The starting design was an 89-residue helical minibinder, modelled against an AraC-family transcriptional regulator from Pseudomonadota.

Target: MKNNAASIQQIKANLLTPAENFEQWRDGLASLFETVRPDSEREAFRADLTAYNLGSFLLGLSCASPQMFRRDRQLASAVGVDHLLVQLYVSGKCEFEADGHAGRGKTGDIVCFDMSRQMNSRTSTLEMVSVVIPRELLRLAPRTLDTLHGAVLDGETTFGTLLREHLMSMARVAPRINASESKLAAEATATLISASLSGCGPAGSDLVGGSLQAIQSYIERNLNNPALSPEMLMRHFGLSRSALYRTFEALGGIAEYIRGRRLDRAFLRLTSVGTGRGSVSKLAFACGFSNETAFSRAFRQRFGVPPRNALLETDRRTLVGTPLASPQDNWLQAWLEGLTISSN

Starting binder: SETAAERMMRRFPNARIFIRVMVVRILVAEREGDREKMKKLAVELLEPLYEGAKKSAYYRNLYRRSLRFLRQYFSEEEIEEIQKKVEGR

Co-folded model of the target and the binder:
């Protein structure tokens, strides 16, 4: 019995005028980057991406004309995912800046970016194998994960060779890999990325412990944990009470922040297809409310509708046609969001 | 000064949850038969997306898709009215 092919999507920006090719590429990559074409409008522009959704991670094969890729804080926040983007330069090179740290990648190198953080990159003509992988699969401490943004693995080292050959092999098998093989491949890929890239971050990349972004990411991953508390955060990040509370002061306080994030998750669950009638009471408890009345008041205050009304619209299937539920028009965003759910 | 898109992001953790919140509000207004509220909410949905679209393909894509959704619930005349308020003037 033949294995099923992975879900496959393409951006083919090579059949039109250079300007039209660029706009197709820019539109297709918008969830990853804002792209900028060099000033020469007379030169050819071509780009191709073939992307595979392997369930637990995404694999991309691309080639493209020179350009700049930007992911500023506004874009990273708006897209709202915190996966790692691991890029093998099969050919070409880049100069990049990642949260203030400059770096370079050459042919054969592997460069990693944190999608929740700011970066920009200027590239030559390139050929690339990319992986988008949930950070939880790497099984690294938050402080170690923070060092991966802008990390460069030299392609001439032992682990540079090992990871490069693994990624090239994944590219060959991606069309035929089945679901069970894909799960095992994700663990193998994550393990090799962890072993290879740990310690490759920019010199002086240690952040002051407990940066706001790192703490927010940890909270997101632990919203389901009833032990989640300021004390848990203090232990995990090595923070004093005053430092933690100062960090969240502009956001209305740490307790209010956690409650808001739990409410946001409750909203997304209530408005998902298949959510049942009993869900309101379960979500009230998951958000830390002692009763549904308190939950419903907070929910309405934040979202402008009661939970029951949000649930009714989900049951009527009218949300199926929303912009976020239309994969043909936004497959890359849908795939990125799907990884967040899968990594739980 | 702060743009409309920046205000939107401060209220919600990302653009996707903002859009879903606004869509749910519009659908609730439709169920209630409140056409004027539907139009007001449609403007409030599109305005920050239009502002972001001036600099960002991501927001441009969100704007286009939000318009496609709205065409399921508004006439072409109503869509033109809403777009004039958002892009307009």
């Amino acid at each position: 019995m033949k294995n099923n092919a992975a879900s496959i999507q393409q951006i083919k920006a090579n059949l039109l005028t250079p300007a039209e090719n660029f706009e197709q590429w820019r539109d297709g990559l918008a969830s990853l980057f804002e792209t900028v074409r060099p000033d020469s409008e007379r030169e050819a522009f071509r780009a191709d991406l073939t992307a595979y959704n392997l369930g637990s991670f995404l694999l991309g094969l691309s080639c493209a004309s020179p350009q700049m890729f930007r992911r500023d804080r506004q874009l990273a926040s708006a897209v709202g995912v915190d996966h790692l983007l691991v890029q093998l330069y099969v050919s070409g090179k880049c100069e990049f800046e990642a949260d203030g740290h400059a770096g370079r990648g050459k042919t054969g190198d592997i460069v990693c970016f944190d999608m929740s953080r700011q970066m920009n990159s200027r590239t030559s003509t390139l050929e690339m194998v990319s992986v988008v992988i949930p950070r939880e699969l790497l099984r690294l401490a938050p402080r170690t994960l923070d060092t991966l943004h802008g990390a460069v693995l030299d392609g001439e080292t032992t682990f540079g060779t090992l990871l490069r050959e693994h990624l090239m092999s994944m590219a060959r098998v991606a069309p035929r890999i089945n679901a069970s093989e894909s799960k095992l491949a994700a663990e193998a890929t994550a393990t090799l990325i962890s072993a290879s890239l740990s310690g490759c971050g920019p010199a002086g990349s240690d952040l002051v412990g407990g940066s706001l972004q790192a703490i927010q990411s940890y909270i997101e991953r632990n919203l389901n944990n009833p032990a989640l508390s300021p004390e848990m955060l203090m232990r995990h990040f090595g923070l004093s009470r005053s430092a933690l509370y100062r960090t969240f002061e502009a956001l209305g306080g740490i307790a209010e922040y956690i409650r808001g994030r739990r409410l946001d998750r409750a909203f997304l669950r209530l408005t998902s297809v298949g959510t049942g009638r009993g869900s309101v009471s379960k979500l009230a408890f998951a958000c830390g409310f002692s009763n549904e009345t308190a939950f419903s008041r907070a929910f309405r205050q934040r979202f402008g509708v009661p939970p029951r009304n949000a649930l009714l619209e989900t049951d009527r299937r009218t949300l199926v046609g929303t912009p976020l539920a239309s994969p043909q028009d936004n497959w890359l965003q849908a795939w990125l969001e799907g990884l967040t759910i899968s990594s739980n | 000064s702060e743009t409309a898109a920046e205000r939107m992001m401060r209220r919600f953790p990302n653009a996707r949850i903002f859009i879903r919140v606004m869509v749910v509000r519009i659908l609730v207004a439709e169920r209630e038969g409140d056409r004027e509220k539907m139009k007001k909410l449609a403007v409030e949905l599109l305005e920050p997306l239009y502002e972001g679209a001036k600099k960002s393909a991501y927001y441009r894509n969100l704007y286009r898709r939000s318009l496609r959704f709205l065409r399921q619930y508004f006439s072409e005349e109503e869509i033109e009215e809403i777009q004039k308020k958002v892009e307009g003037r």

Every structure and binding effect described here was predicted by computation, not measured.

The binder sat mainly on two of its helices. Helix 2 laid I17, R20, V21 and V24 against a largely hydrophobic target surface around F267, L268 and F303. Helix 4 set Y58 among the target's A30, S31, L75, A78 and V79, while its R60, R64 and R68 paired with target acids. Each mutant was made from the best design so far, the incumbent, and compared with it.

## Mutant 1

When I19A+F69R was applied, predicted binding weakened sharply. Binder position 19, on helix 2, made no steady contact either way. On helix 4, F69 had rested on the target's T322; arginine instead paired with E313 but came close to the like-charged R317, and the binder's R31 lost its own bridge to E313. Crowded positive charge may have been the cost, though I19A could have contributed.

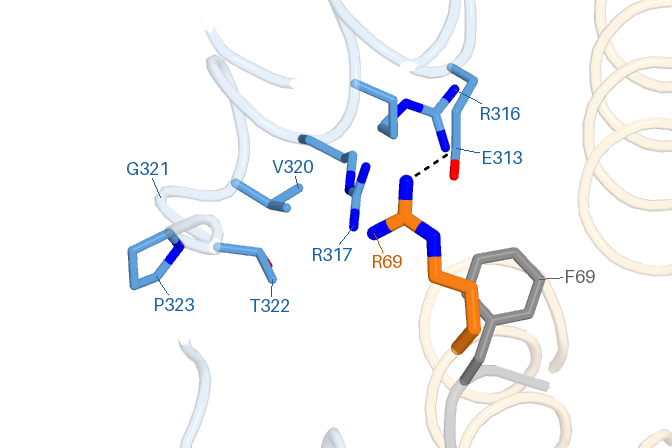
F69R near the target's E313, R317 and T322, with the old side chain gray, the new one orange and target residues blue. Throughout, dashed lines are the polar contacts of just the one model drawn; the description keeps to bonds found in a majority of the models.

## Mutant 2

The F12L+V21I change was about neutral for predicted binding. In the binder's loop, leucine gave up F12's packing on the target's F303 and only grazed D264 and R302. I21 kept valine's contacts with the target's F267 and F303, so that aromatic patch apparently had room for another carbon.

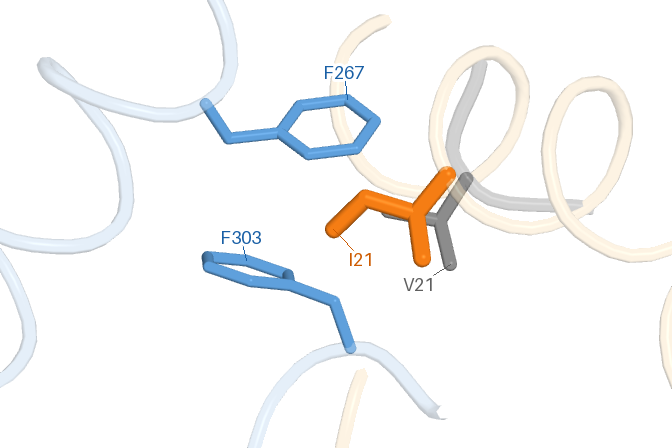
V21I beside the target's F267 and F303.

## Mutant 3

Under L27I, modelled binding was essentially unaffected. This helix 2 side chain moved from the target's E313 and L319 to L312, and the binder's R31 lost its salt bridge to E313. Neither arrangement seemed essential.

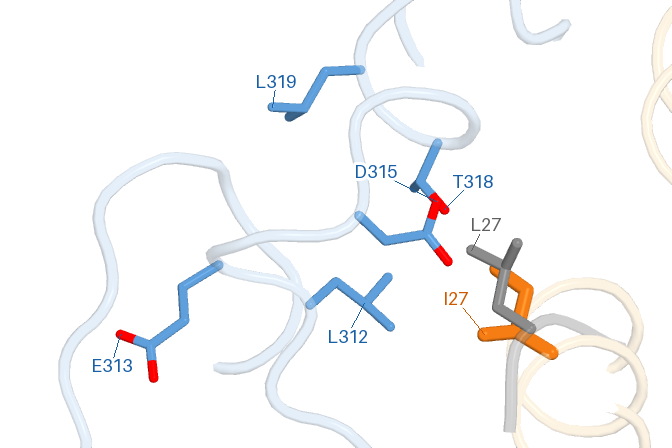
L27I with the target's L312, E313 and L319.

## Mutant 4

With Y59F, predicted binding strengthened, and the mutant became the incumbent. On helix 4, tyrosine had packed on the target's A78; phenylalanine kept that contact and added Q74. Dropping the hydroxyl plausibly let the ring settle closer without burying a polar group.

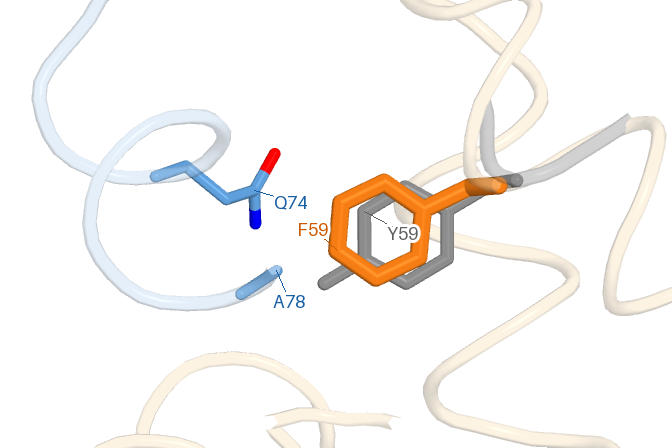
Y59F against the target's Q74 and A78.

## Mutant 5

The I17V+V28P change hurt predicted binding badly. On helix 2, V17 still touched the target's L268 and added D264, while P28 traded valine's contacts with V305 and N309 for E313. Proline lacks the amide hydrogen a helix needs, making it the likelier cause, although it was not tested alone.

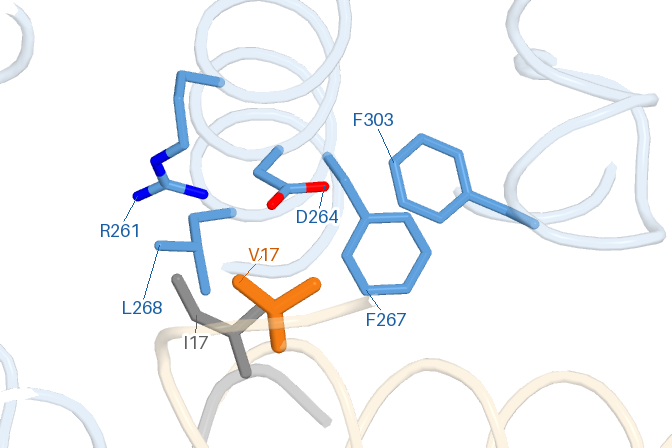
I17V near the target's D264, F267 and L268.

## Mutant 6

Under A15P+R68K, computed binding hardly changed. At the start of helix 2, P15 still packed on the target's A78 but lost the backbone hydrogen bond to it, which the binder's R16 may have offset by bonding there. Proline generally suits a helix's first turn better than its middle. On helix 4, R68 had only brushed the target in this incumbent, and lysine made no steady contact.

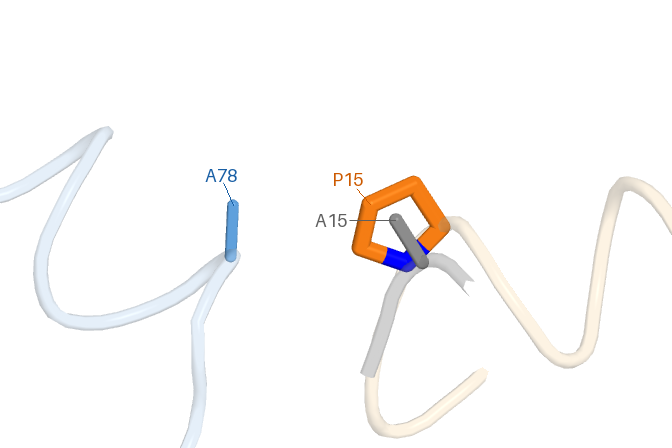
A15P beside the target's A78.

## Mutant 7

When R10W+R31V was applied, predicted binding stayed about level. On helix 1, tryptophan replaced a barely engaged arginine and packed on the target's Q74, S77 and A78. On helix 2, position 31 shifted from the target's L312 to E313. The extra packing brought no net gain, for reasons the contacts did not reveal.

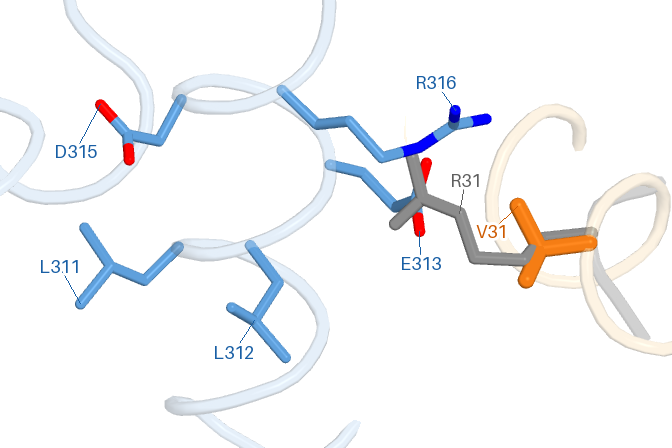
R31V near the target's L312, E313 and R316.

## Mutant 8

The R20G+Y58L change was very damaging to predicted binding. R20 had lain across the target's F267 and L268, whereas glycine scarcely reached F267 and is also a poor helix former. L58 kept the target's A30 and V79 but lost tyrosine's contacts with L75, A78 and Q333. Both main helices gave up packing, so either swap could have been responsible.

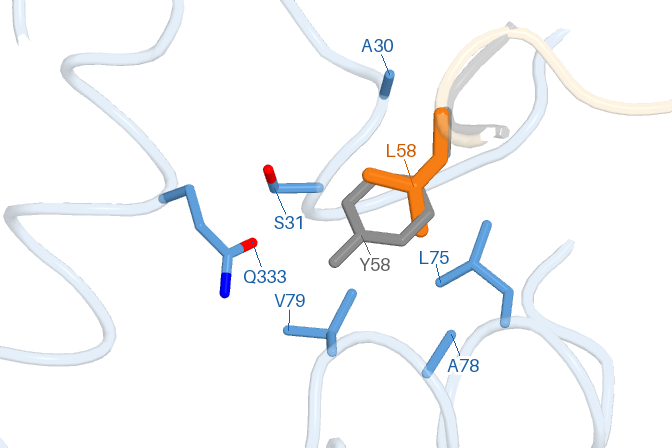
Y58L among the target's A30, L75, A78, V79 and Q333.

## Mutant 9

Under R16E+Y58L, modelled binding was far worse. Early in helix 2, position 16 moved from the target's Q333 to E337, putting two acids together. L58 retained only the target's A30. The recurrence of Y58L suggested that leucine underfilled this pocket, though the glutamate may have added a penalty.

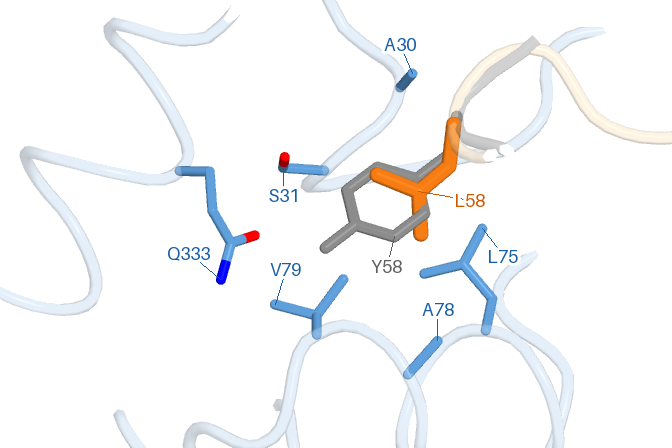
Y58L with the target's A30, S31, L75 and V79.

## Mutant 10

With R16S+S56K, predicted binding strengthened, and both swaps joined Y59F in the incumbent. S16 exchanged arginine's packing on the target's Q333 for a hydrogen bond to E337. In the loop before helix 4, S56 had hardly touched the target; lysine reached far enough to pack on E34 and L75, hydrogen-bond to Q74 and form a salt bridge with D72. Its length and charge seemed well matched to that acidic rim, but the pair shared the credit.

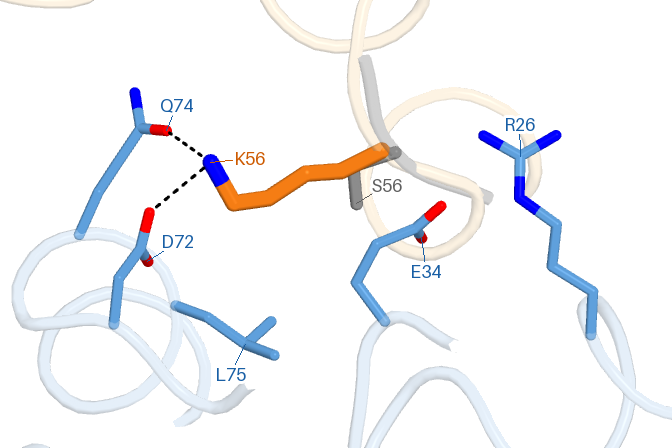
S56K near the target's E34, D72, Q74 and L75.

## Mutant 11

The R31Y+K56E change cut predicted binding severely. Y31 lost arginine's bridge to the target's E313, and E56 lost all of lysine's steady contacts. Since that bridge had gone in mutant 3 at little cost, the likelier explanation was the negative charge introduced near the target's D72 and E34.

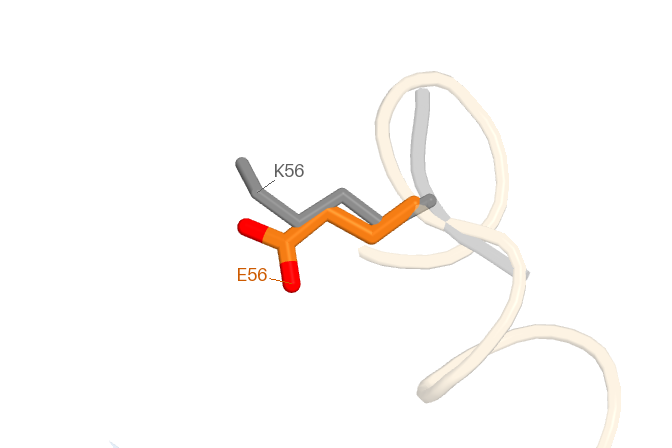
K56E, with the old binder laid onto the new pose and no target residue close enough to draw.

## Mutant 12

Under R11G+Y58V, computed binding was much worse. On helix 1, R11 had hydrogen-bonded to the target's R302, which glycine only skimmed. V58 kept the target's A30 and L75 but lost S31, A78, V79 and the hydrogen bond to A78's backbone. This again fitted an underfilled pocket, with the glycine a possible second cause.

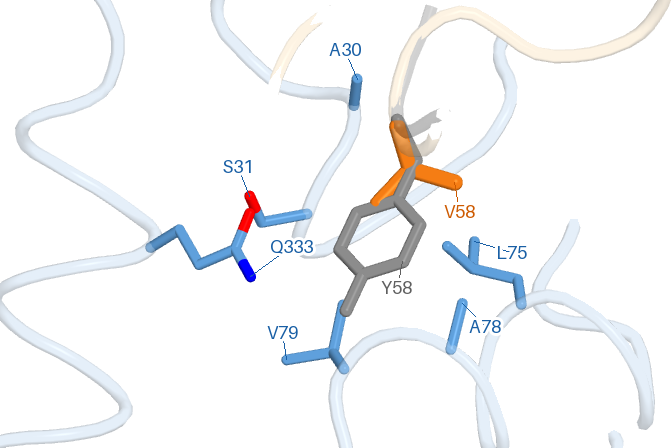
Y58V among the target's A30, S31, L75, A78 and V79.

## Mutant 13

When R31Q+Y58H was applied, predicted binding fell steeply. Q31 gave up the salt bridge to the target's E313. H58 preserved much of tyrosine's packing and hydrogen-bonded to the target's S31, but lost both the packing and the hydrogen bond at A78. Given the tolerance seen at binder position 31, the smaller, more polar ring was the probable cause.

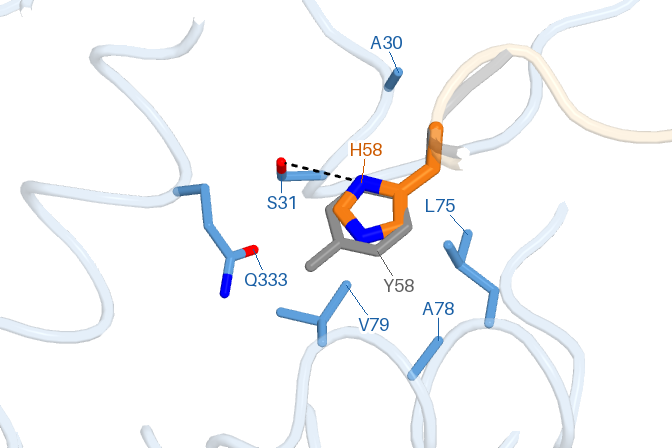
Y58H beside the target's S31, L75, A78 and V79.

## Mutant 14

The A5L+F69W change helped predicted binding, and both swaps entered the incumbent. On helix 1, leucine only grazed the target's Q74, as alanine had. W69 lost phenylalanine's packing on the target's P323 and made no steady contact. The interface did not explain the gain; better packing within the binder was one untested possibility.

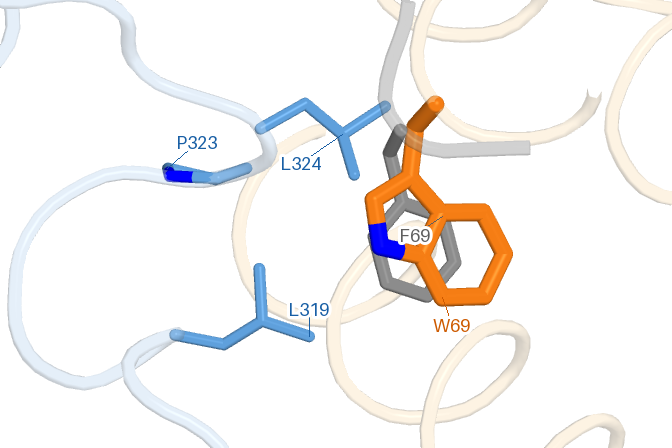
F69W near the target's L319, P323 and L324.

## Mutant 15

Under I17L+R31K, modelled binding was about the same. In this incumbent I17 only just reached the target's D264, whereas leucine packed on D264, F267 and L268. K31 lost the bridge to the target's E313. The two effects may have cancelled, or both been small.

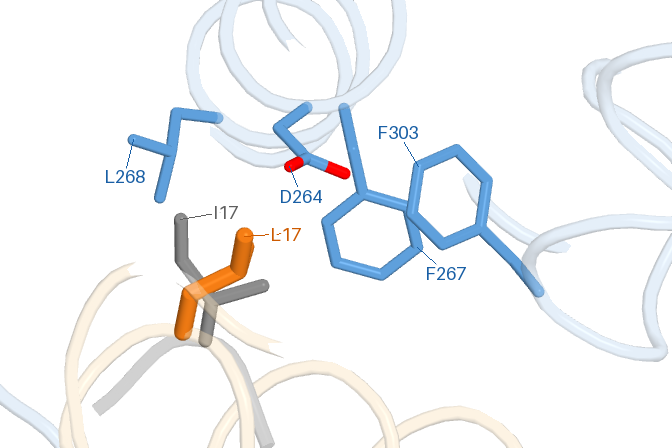
I17L against the target's D264, F267 and L268.

## Mutant 16

With R65Q, predicted binding held roughly steady. On helix 4, glutamine kept the packing on the target's D329 and N330 and the hydrogen bond to D329's backbone, lost the bond to N330, and added contact with P323. A long polar side chain apparently sufficed without a charge.

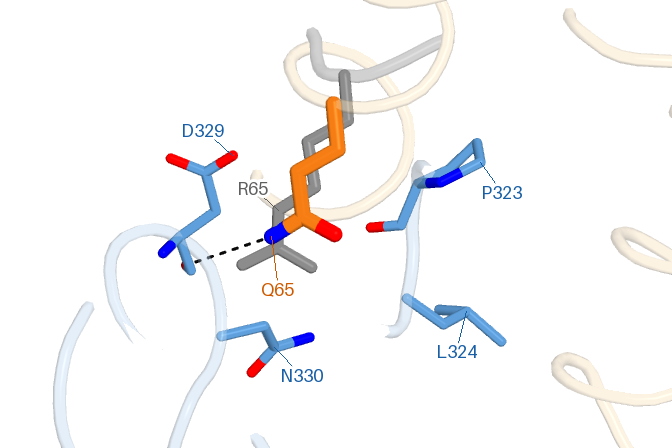
R65Q with the target's P323, D329 and N330.

## Mutant 17

The E30A change was near neutral for predicted binding. Neither side chain at this helix 2 position held a steady target contact, so there was probably little to lose.

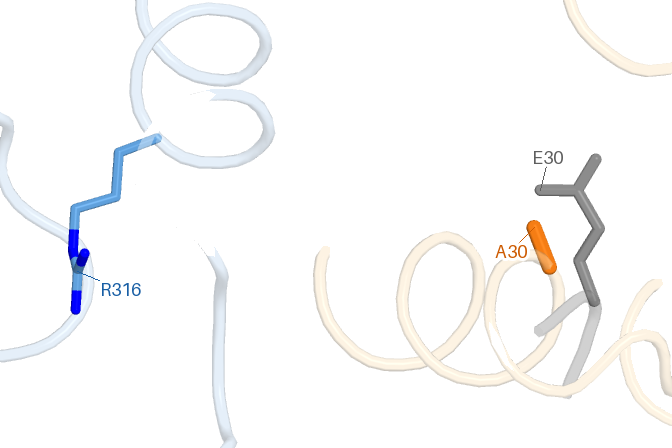
E30A near the target's R316.

## The final design and what the target wants

The best design was mutant 14, carrying A5L+R16S+S56K+Y59F+F69W. It was predicted to bind far better than the start, with a confidently modelled interface.

Final binder: SETALERMMRRFPNASIFIRVMVVRILVAEREGDREKMKKLAVELLEPLYEGAKKKAYFRNLYRRSLRWLRQYFSEEEIEEIQKKVEGR

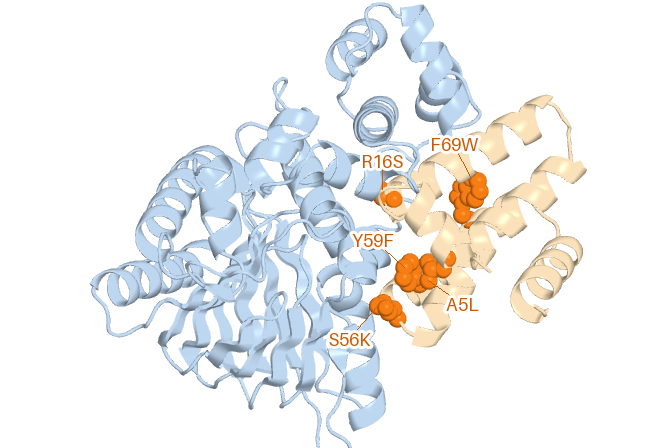
The whole final complex, with the target pale blue, the binder pale orange and side chains that differ from the start as orange spheres.

The predictions favored a binder anchored in and just before helix 4. Tyrosine at 58 filled the target pocket lined by A30, S31, L75, A78 and V79, and hydrogen-bonded to A78's backbone. Phenylalanine suited position 59, against the target's Q74 and A78, and lysine at 56 complemented the target's D72. The binder's R60, R64 and R68 met the target's E23, D27 and D329, although R68 appeared replaceable.

On helix 2, the favored designs kept aliphatic side chains at 21, 24 and 28 and the long arm of R20 over the target's F267, L268, F303 and V305, with serine at 16 bonding to E337. Binder positions 27, 30, 31 and 65 tolerated change. L5 and W69 were favored together without a clear interface role.

The predictions argued most consistently against replacing Y58 with leucine, valine or histidine. They also cautioned against acids at 16 or 56, proline at 28, glycine at 11 or 20, and arginine at 69 or alanine at 19, though every one of these swaps came paired with another.